# Side-chain replacements in a minibinder against an Lcl C-terminal domain-containing protein

The target is a bacterial Lcl C-terminal domain-containing protein. Its binding site consists of strands and neighbouring loops that expose acidic, aromatic and aliphatic side chains.

Target sequence, possibly one domain of the protein: MKTMKIFIYLSLAMSSLSTYAQCDFITENSSVIDIKNNLEWQACTFGMQWNKENGCTGEPTPLTLSTAFGEAKKQGNGWRLPNIEELSLLSSNSCLKNDLFKSYFDIPQDNGEGASPYWSSTQIQSIPYLYYTFDMINHYIDGHTIEMTYPVRFVRDVMVDDDLIL

Starting minibinder, 67 residues: MTLEEFIEKMQSGQISSMSRARFYDLLESVGGDPRALLARFEAAGSNAPQELDVMARLRILIAEQEA

Predicted complex (target, then binder):
């Protein structure tokens, strides 16, 4: 290959770049954009306040599931509860491991038992009155009744059409 | 911690929900019998959301074991 030497220096010497999981997280004011998955997360758990100088301040406000859905609707602009898969991906993301998560988000707070379950929008299909939570400390998925109060981190699609906001 | 102490902490707001680890520790304290643990919660007679949630989880576990 006549361009192989240059291509080898740029492409094969950098072939590891094509195999790296690229960490495409961007802080945008009170949001964290996950470019790879086309998701925009609120940087703060619901009930906390975003401050440019201090990040997330205050305390989370746990919500019942119905109140969490109502809050997303009240905020509008495409904000919604994450599904269980989105929460799981957020928690397991290698770019957010170790101390990197706190560079983007508030640290999930202990519920008094060493756990921090967050509401998802995912209903357990075989048990329709239960919805999944994701434990952001211990990484467990559990089903819970809708009258429980849990913290919520809202999310939206980056490519949300303005026509859907009406 | 005893079941009664745990229920008190949930009711007072010191513990907002039961962890997975706590759930299985309590289950083990009754010999791994989810019907026995469910009976303990039913005898307590509370309708608090946290207790109803644990009871729902126990009923699911019972149904899965009998399937």
């Amino acid at each position: 290959m006549k361009t192989m030497k240059i291509f080898i220096y740029l492409s094969l010497a950098m072939s590891s770049l094509s195999t790296y999981a690229q960490c495409d997280f961007i802080t945008e004011n009170s949001s964290v954009i996950d470019i790879k998955n086309n998701l925009e997360w609120q940087a703060c758990t619901f009930g906390m306040q975003w401050n440019k100088e201090n990040g997330c301040t205050g305390e989370p406000t746990p919500l019942t599931l119905s109140t969490a859905f109502g809050e997303a609707k009240k905020q509008g602009n495409g904000w919604r509860l994450p599904n269980i898969e989105e929460l799981s991906l957020l928690s397991s993301n290698s770019c957010l491991k170790n101390d990197l998560f706190k560079s983007y988000f508030d640290i999930p707070q202990d519920n008094g038992e060493g756990a921090s379950p967050y509401w998802s929008s995912t209903q357990i299909q075989s048990i329709p009155y239960l919805y999944y939570t994701f434990d952001m400390i211990n990484h467990y998925i559990d089903g819970h009744t809708i009258e429980m109060t849990y913290p919520v981190r809202f999310v939206r699609d980056v490519m949300v059409d303005d026509d859907l906001i009406l | 911690m005893t079941l009664e102490e745990f229920i008190e902490k949930m009711q007072s707001g010191q513990i907002s929900s039961m962890s997975r680890a706590r759930f299985y520790d309590l289950l083990e304290s009754v010999g791994g019998d989810p019907r026995a643990l469910l009976a303990r919660f039913e005898a307590a007679g509370s309708n608090a959301p946290q207790e109803l949630d644990v009871m729902a989880r126990l009923r699911i576990l019972i149904a899965e074991q009998e399937a």

In the starting design, a binder loop carrying I15, S16, S17 and S19 lies against target N111 and E113. From helix 2, R20 and R22 form salt bridges with target D142 and E113, respectively. Helix 4 runs from target E147 and M148, past H144, to I127 and L130.

All structures and effects described here are predictions from a structural model, plausible but not verified by experiment. Each round makes replacements in the best binder so far, called the reference, and is judged against it.

## The binder loop and the starts of helices 2 and 4

Round 1 tests I15P+P49S, and predicted affinity is far lower. In the reference, loop residue I15 rests against target E113, and P49 of helix 4 against target E147. The variant cannot be placed reliably on the target, so its contacts offer no explanation. Both replacements alter backbone flexibility, and either could be responsible.

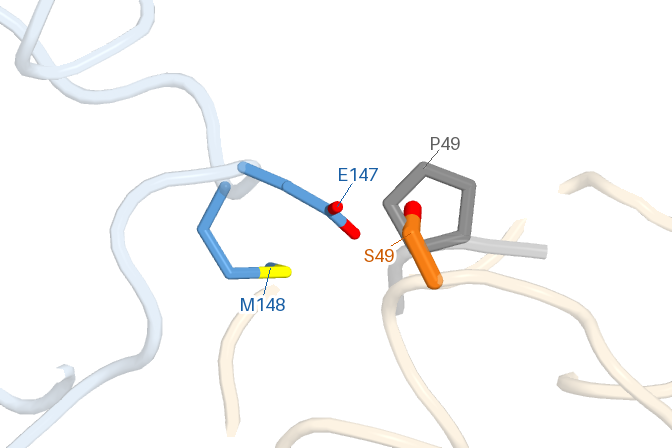
P49S beside target E147 and M148, with the old side chain in gray, the new one in orange and target residues in blue. Only one of the repeated predictions is pictured each time, with dashes for its possible hydrogen bonds; some don't hold up in repeat predictions, and the text doesn't count them.

In round 2, R22D+A39E gives a poorer predicted binder, and the starting design remains the reference. Binder R22 pairs with target E113, whereas A39 in helix 3 makes no lasting contact. The variant's binding geometry is uncertain, but substituting a carboxylate for arginine plausibly turns attraction to E113 into repulsion.

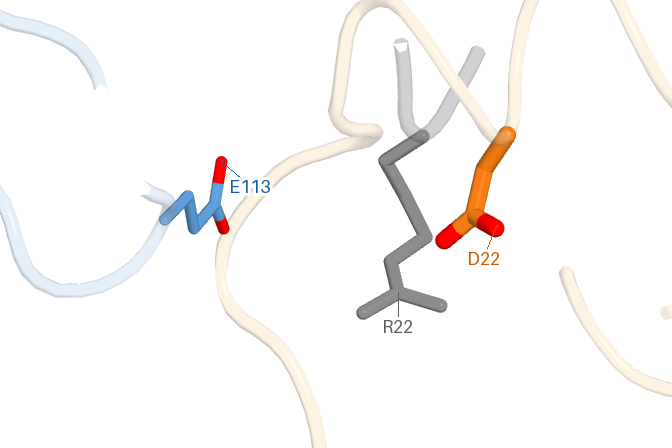
R22D with target E113.

## Helix 4 and the target strand

Round 3 introduces S17H+I60W. The result is a better predicted binder and becomes the reference. In the loop, S17 hydrogen-bonds to target N111 and touches Y150, whereas H17 both touches and hydrogen-bonds to Y150. In helix 4, W60 keeps the isoleucine's contacts with target I127 and L130 and also reaches I124, Y132, D142 and G143.

Binder F6 and I15 meanwhile leave target E113, and S16 loses its backbone pairing with target N111. Burial of more nonpolar surface under the indole ring may outweigh these losses, although the effects of the two replacements cannot be separated.

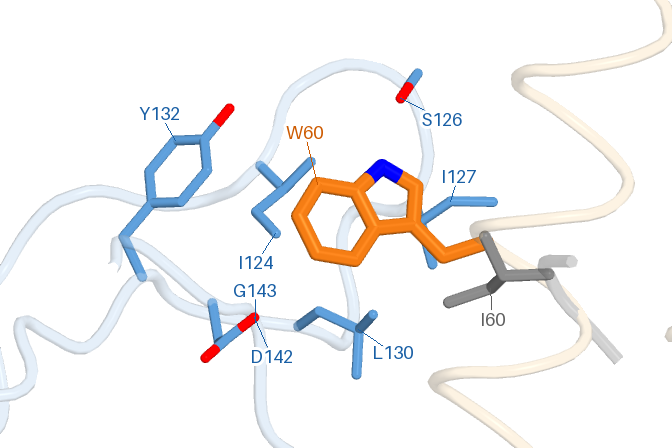
I60W among target I124, I127, L130, Y132, D142 and G143.

With E51Q+R57N in round 4, predicted affinity is higher, and both replacements are kept. Position 51 has no persistent target contact before or after. R57 lies against target H144, while the shorter N57 hydrogen-bonds to the backbone of target G143. Binder W60 gives up G143, and R20 recovers the bond to the target I141 backbone seen in the starting design. A compact amide may suit the exposed strand backbone, though removing the E51 charge near an acidic site could also contribute.

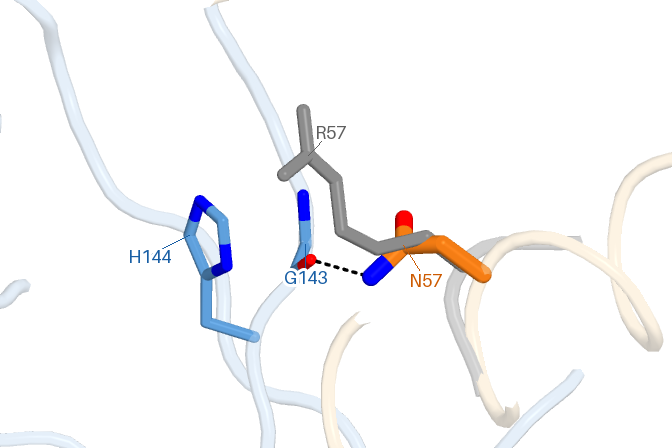
R57N with target G143 and H144.

## The interface periphery

S16N+L58I, in round 5, yields a better predicted binder and is carried forward. Loop position 16 only grazes target M148 as either residue, and position 58 in helix 4 stays out of steady contact. The differences appear nearby: binder I15 returns to target E113, and H17 gains contact with target P117 and firms up its hydrogen bond to Y150. This suggests an indirect effect on how the loop sits.

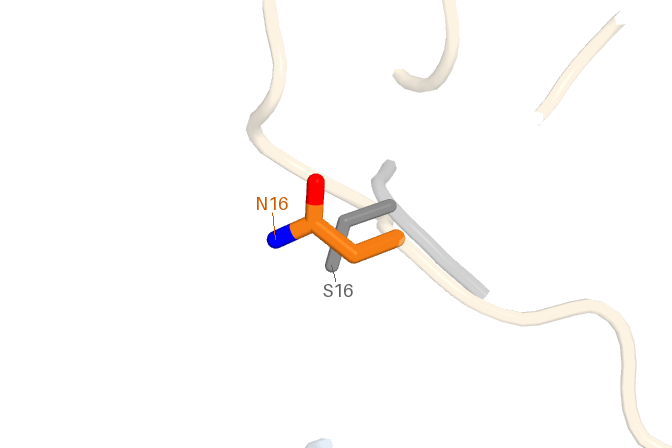
S16N, with no target residue near enough to be drawn.

Round 6 makes the single replacement Q11K in helix 1. Predicted affinity is higher, so K11 joins the reference. Neither side chain touches the target consistently, and contacts therefore do not explain the gain. Long-range attraction between lysine and the acidic site is one possibility.

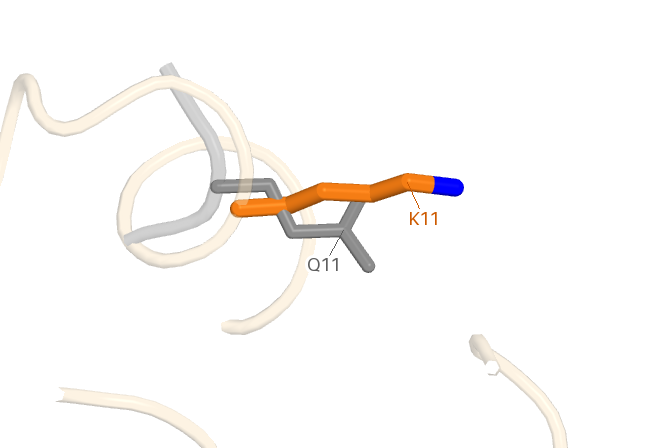
Q11K, with no target residue within drawing distance.

## Helix 2 and the target's acidic residues

In round 7, R20H+R22K lowers predicted affinity. R20 lies on target Y140, hydrogen-bonds to the I141 backbone and forms a salt bridge with D142. H20 still touches Y140 and hydrogen-bonds to D142, but lacks the salt bridge and the backbone bond. K22 fails to hold target E113 despite retaining a positive charge. Binder S19 also loses a hydrogen bond to E113, and P49 leaves target E147. The reach and broad hydrogen-bonding group of arginine probably matter at one or both positions.

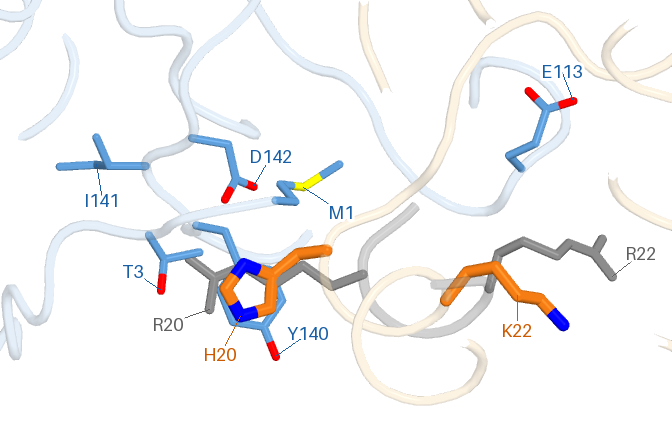
R20H+R22K with target E113, Y140, I141 and D142.

Round 8 tests R20D alone, which makes a far poorer predicted binder. The arginine's interactions with target Y140, I141 and D142 give way to a carboxylate close to that of D142. Elsewhere, binder W60 gains target G143, and the S19 backbone loses its bond to target E113. Charge repulsion, added to the lost arginine contacts, is the likely cause.

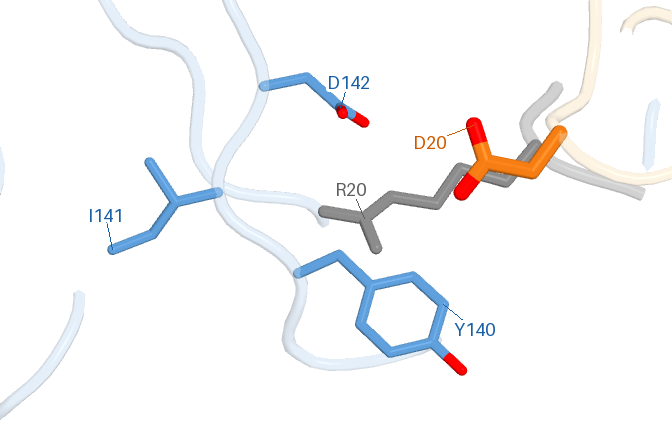
R20D beside target Y140, I141 and D142.

## The binder loop and its neighbours

Round 9 restores two starting residues through K11Q+H17S, and predicted affinity is much lower. H17 sits against target N111, P117 and Y150 and hydrogen-bonds to Y150, whereas S17 offers only hydrogen bonding to N111. Binder I15 also loses target E113. Serine appears to fill this space less well, but Q11, although still out of contact, undoes the gain of round 6 and probably shares responsibility.

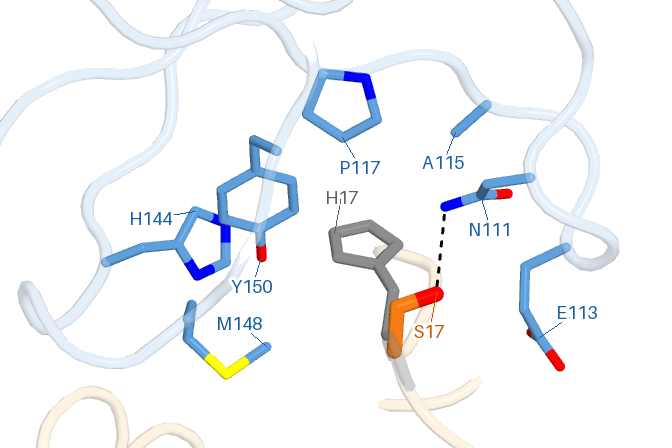
H17S with target residues including N111, P117 and Y150.

The round 10 variant, I15Y+R22K, is a much poorer predicted binder. Both original residues contact target E113, but Y15 finds no stable partner and K22 merely brushes E113, without a salt bridge. Binder H17 loses target P117 and its bond to Y150, and new contacts from binder N16, S19 and R20 evidently do not compensate. The loop seems to shift as its hold around E113 loosens.

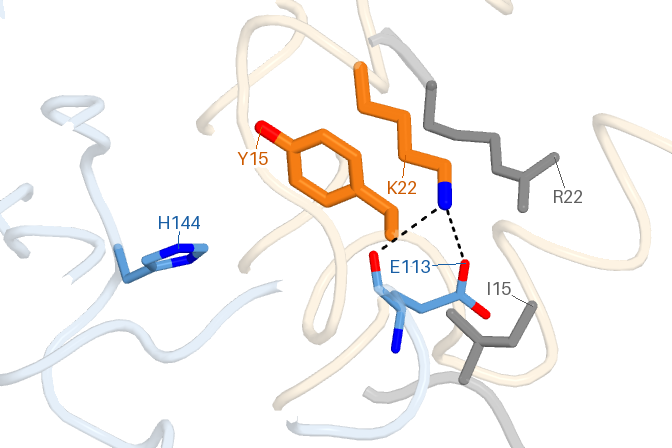
I15Y+R22K near target E113 and H144, with the old binder superposed on the new pose.

For I15L+N16G in round 11, predicted affinity is lower. L15 scarcely reaches target E113, where I15 makes steady contact, and G16 is as marginal to target M148 as N16. Binder S19 loses its packing and backbone hydrogen bond with E113. Altered side-chain branching or the flexibility of glycine may unsettle the loop.

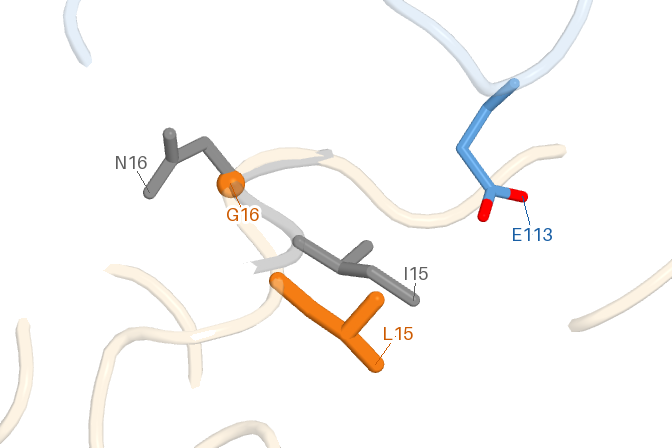
I15L+N16G with target E113.

Round 12 combines N16L+P49R and produces a poorer predicted binder. L16 remains at the fringe of target M148. R49 keeps the proline's contact with target E147 and adds a hydrogen bond to its backbone, but binder I15 and H17 lose target E113 and P117, respectively. The added bond may be worth less than the lost loop packing.

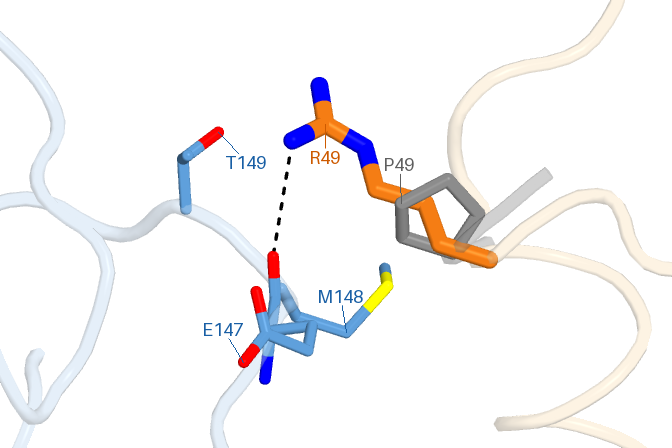
P49R beside target E147, M148 and T149.

M18I+R20S follows in round 13, with lower predicted affinity. The faint contact of M18 with target E113 disappears in I18. S20 touches target Y140 and hydrogen-bonds to D142, but makes neither the salt bridge nor the I141 backbone bond, and binder S19 loses hydrogen bonds to E113. As in round 7, a neutral hydrogen-bond donor seems an incomplete substitute for arginine, though less costly than aspartate.

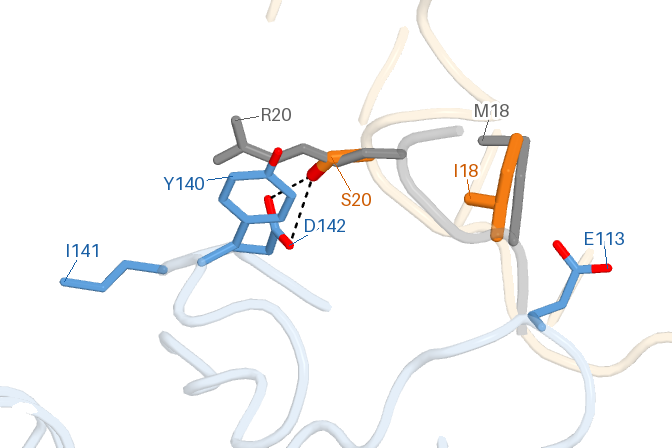
M18I+R20S with target E113, Y140, I141 and D142.

## The contact face of helix 4

Round 14 tests I15S+D53Y, and the variant is a far poorer predicted binder. In the reference, D53 hydrogen-bonds to target H144 and to the side chain and backbone of T145, while touching M148. No dependable pose emerges for the variant. A bulky tyrosine is unlikely to reproduce this polar network, but removing the I15 side chain from target E113 may also matter.

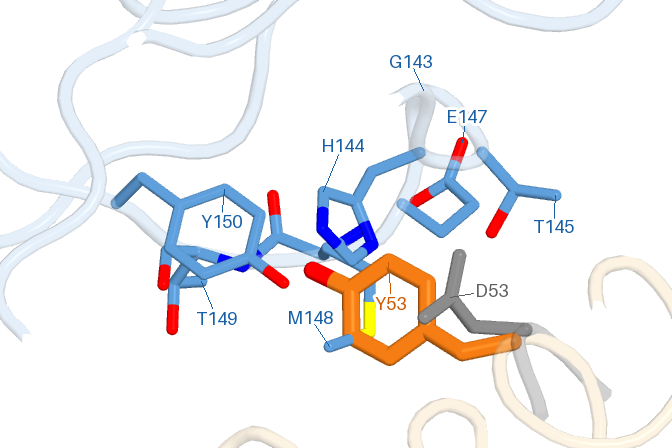
D53Y near target H144, T145 and M148, with the variant superposed on the earlier design's pose.

In round 15, I15M+P49V leaves predicted affinity essentially unchanged, and the reference stands. M15 preserves the contact with target E113, and V49 touches target M148 as well as E147. Binder N57 gains a hydrogen bond to target D142, and W60 reaches target Y132 and D142, without net benefit. These nonpolar replacements appear to be tolerated together.

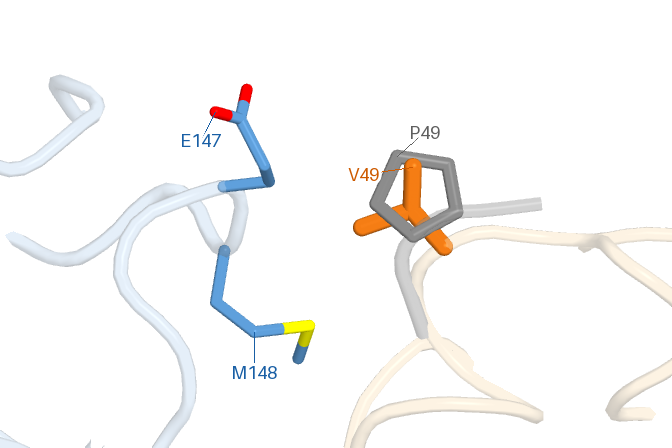
P49V with target E147 and M148.

H17E+W60F, in round 16, gives a comparable predicted binder and is not adopted. E17 gives up target P117 and Y150 but touches and hydrogen-bonds to N111. F60 keeps target I124 and I127, exchanging L130 for Y132, D142 and G143. Along helix 4, N57 gains target D142 and H144, while P49 and Q50 lose target E147 and M148. Gains and losses may cancel, so neither replacement is shown to be neutral alone.

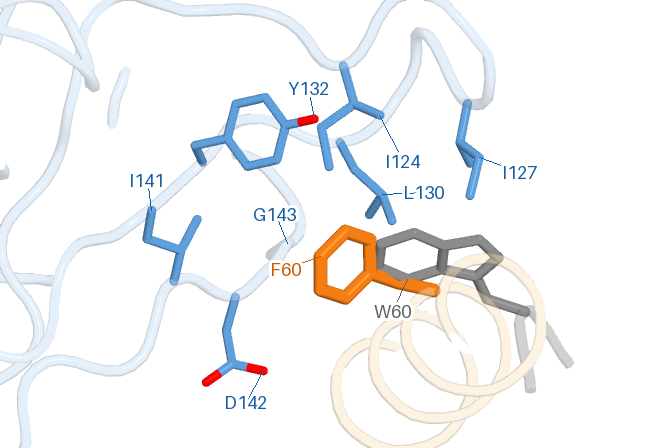
W60F among target I124, I127, L130, Y132, D142 and G143.

## The whole interface

The best design is the reference established in round 6. It carries Q11K+S16N+S17H+E51Q+R57N+L58I+I60W, has a confidently modelled interface, and is a far better predicted binder than the starting design.

Final sequence: MTLEEFIEKMKSGQINHMSRARFYDLLESVGGDPRALLARFEAAGSNAPQQLDVMANIRWLIAEQEA

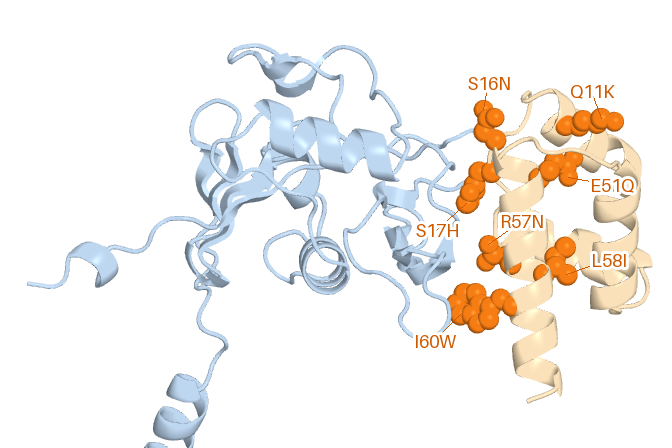
The final complex, with the target in pale blue, the binder in pale orange and side chains that differ from the start as orange spheres.

The predictions favor arginine at binder positions 20 and 22, facing target D142 and E113, with the clearest evidence at 20. On helix 4, they favor short polar side chains, D53 against target H144 and T145 and N57 against the G143 backbone, followed by an aromatic residue at 60 on the hydrophobic patch around target I124 and I127. In the loop, the best-performing designs have isoleucine or methionine at 15, asparagine at 16, S19 against target E113, and histidine at 17, or glutamate when paired with F60. Lysine at 11 helps without steady contact.

Most of these preferences come from paired replacements and remain provisional. The predictions argue against acidic residues at 20 or 22, lysine in place of R22, a bulky ring at 53, and changes that loosen the loop from target E113, even when they add contacts elsewhere.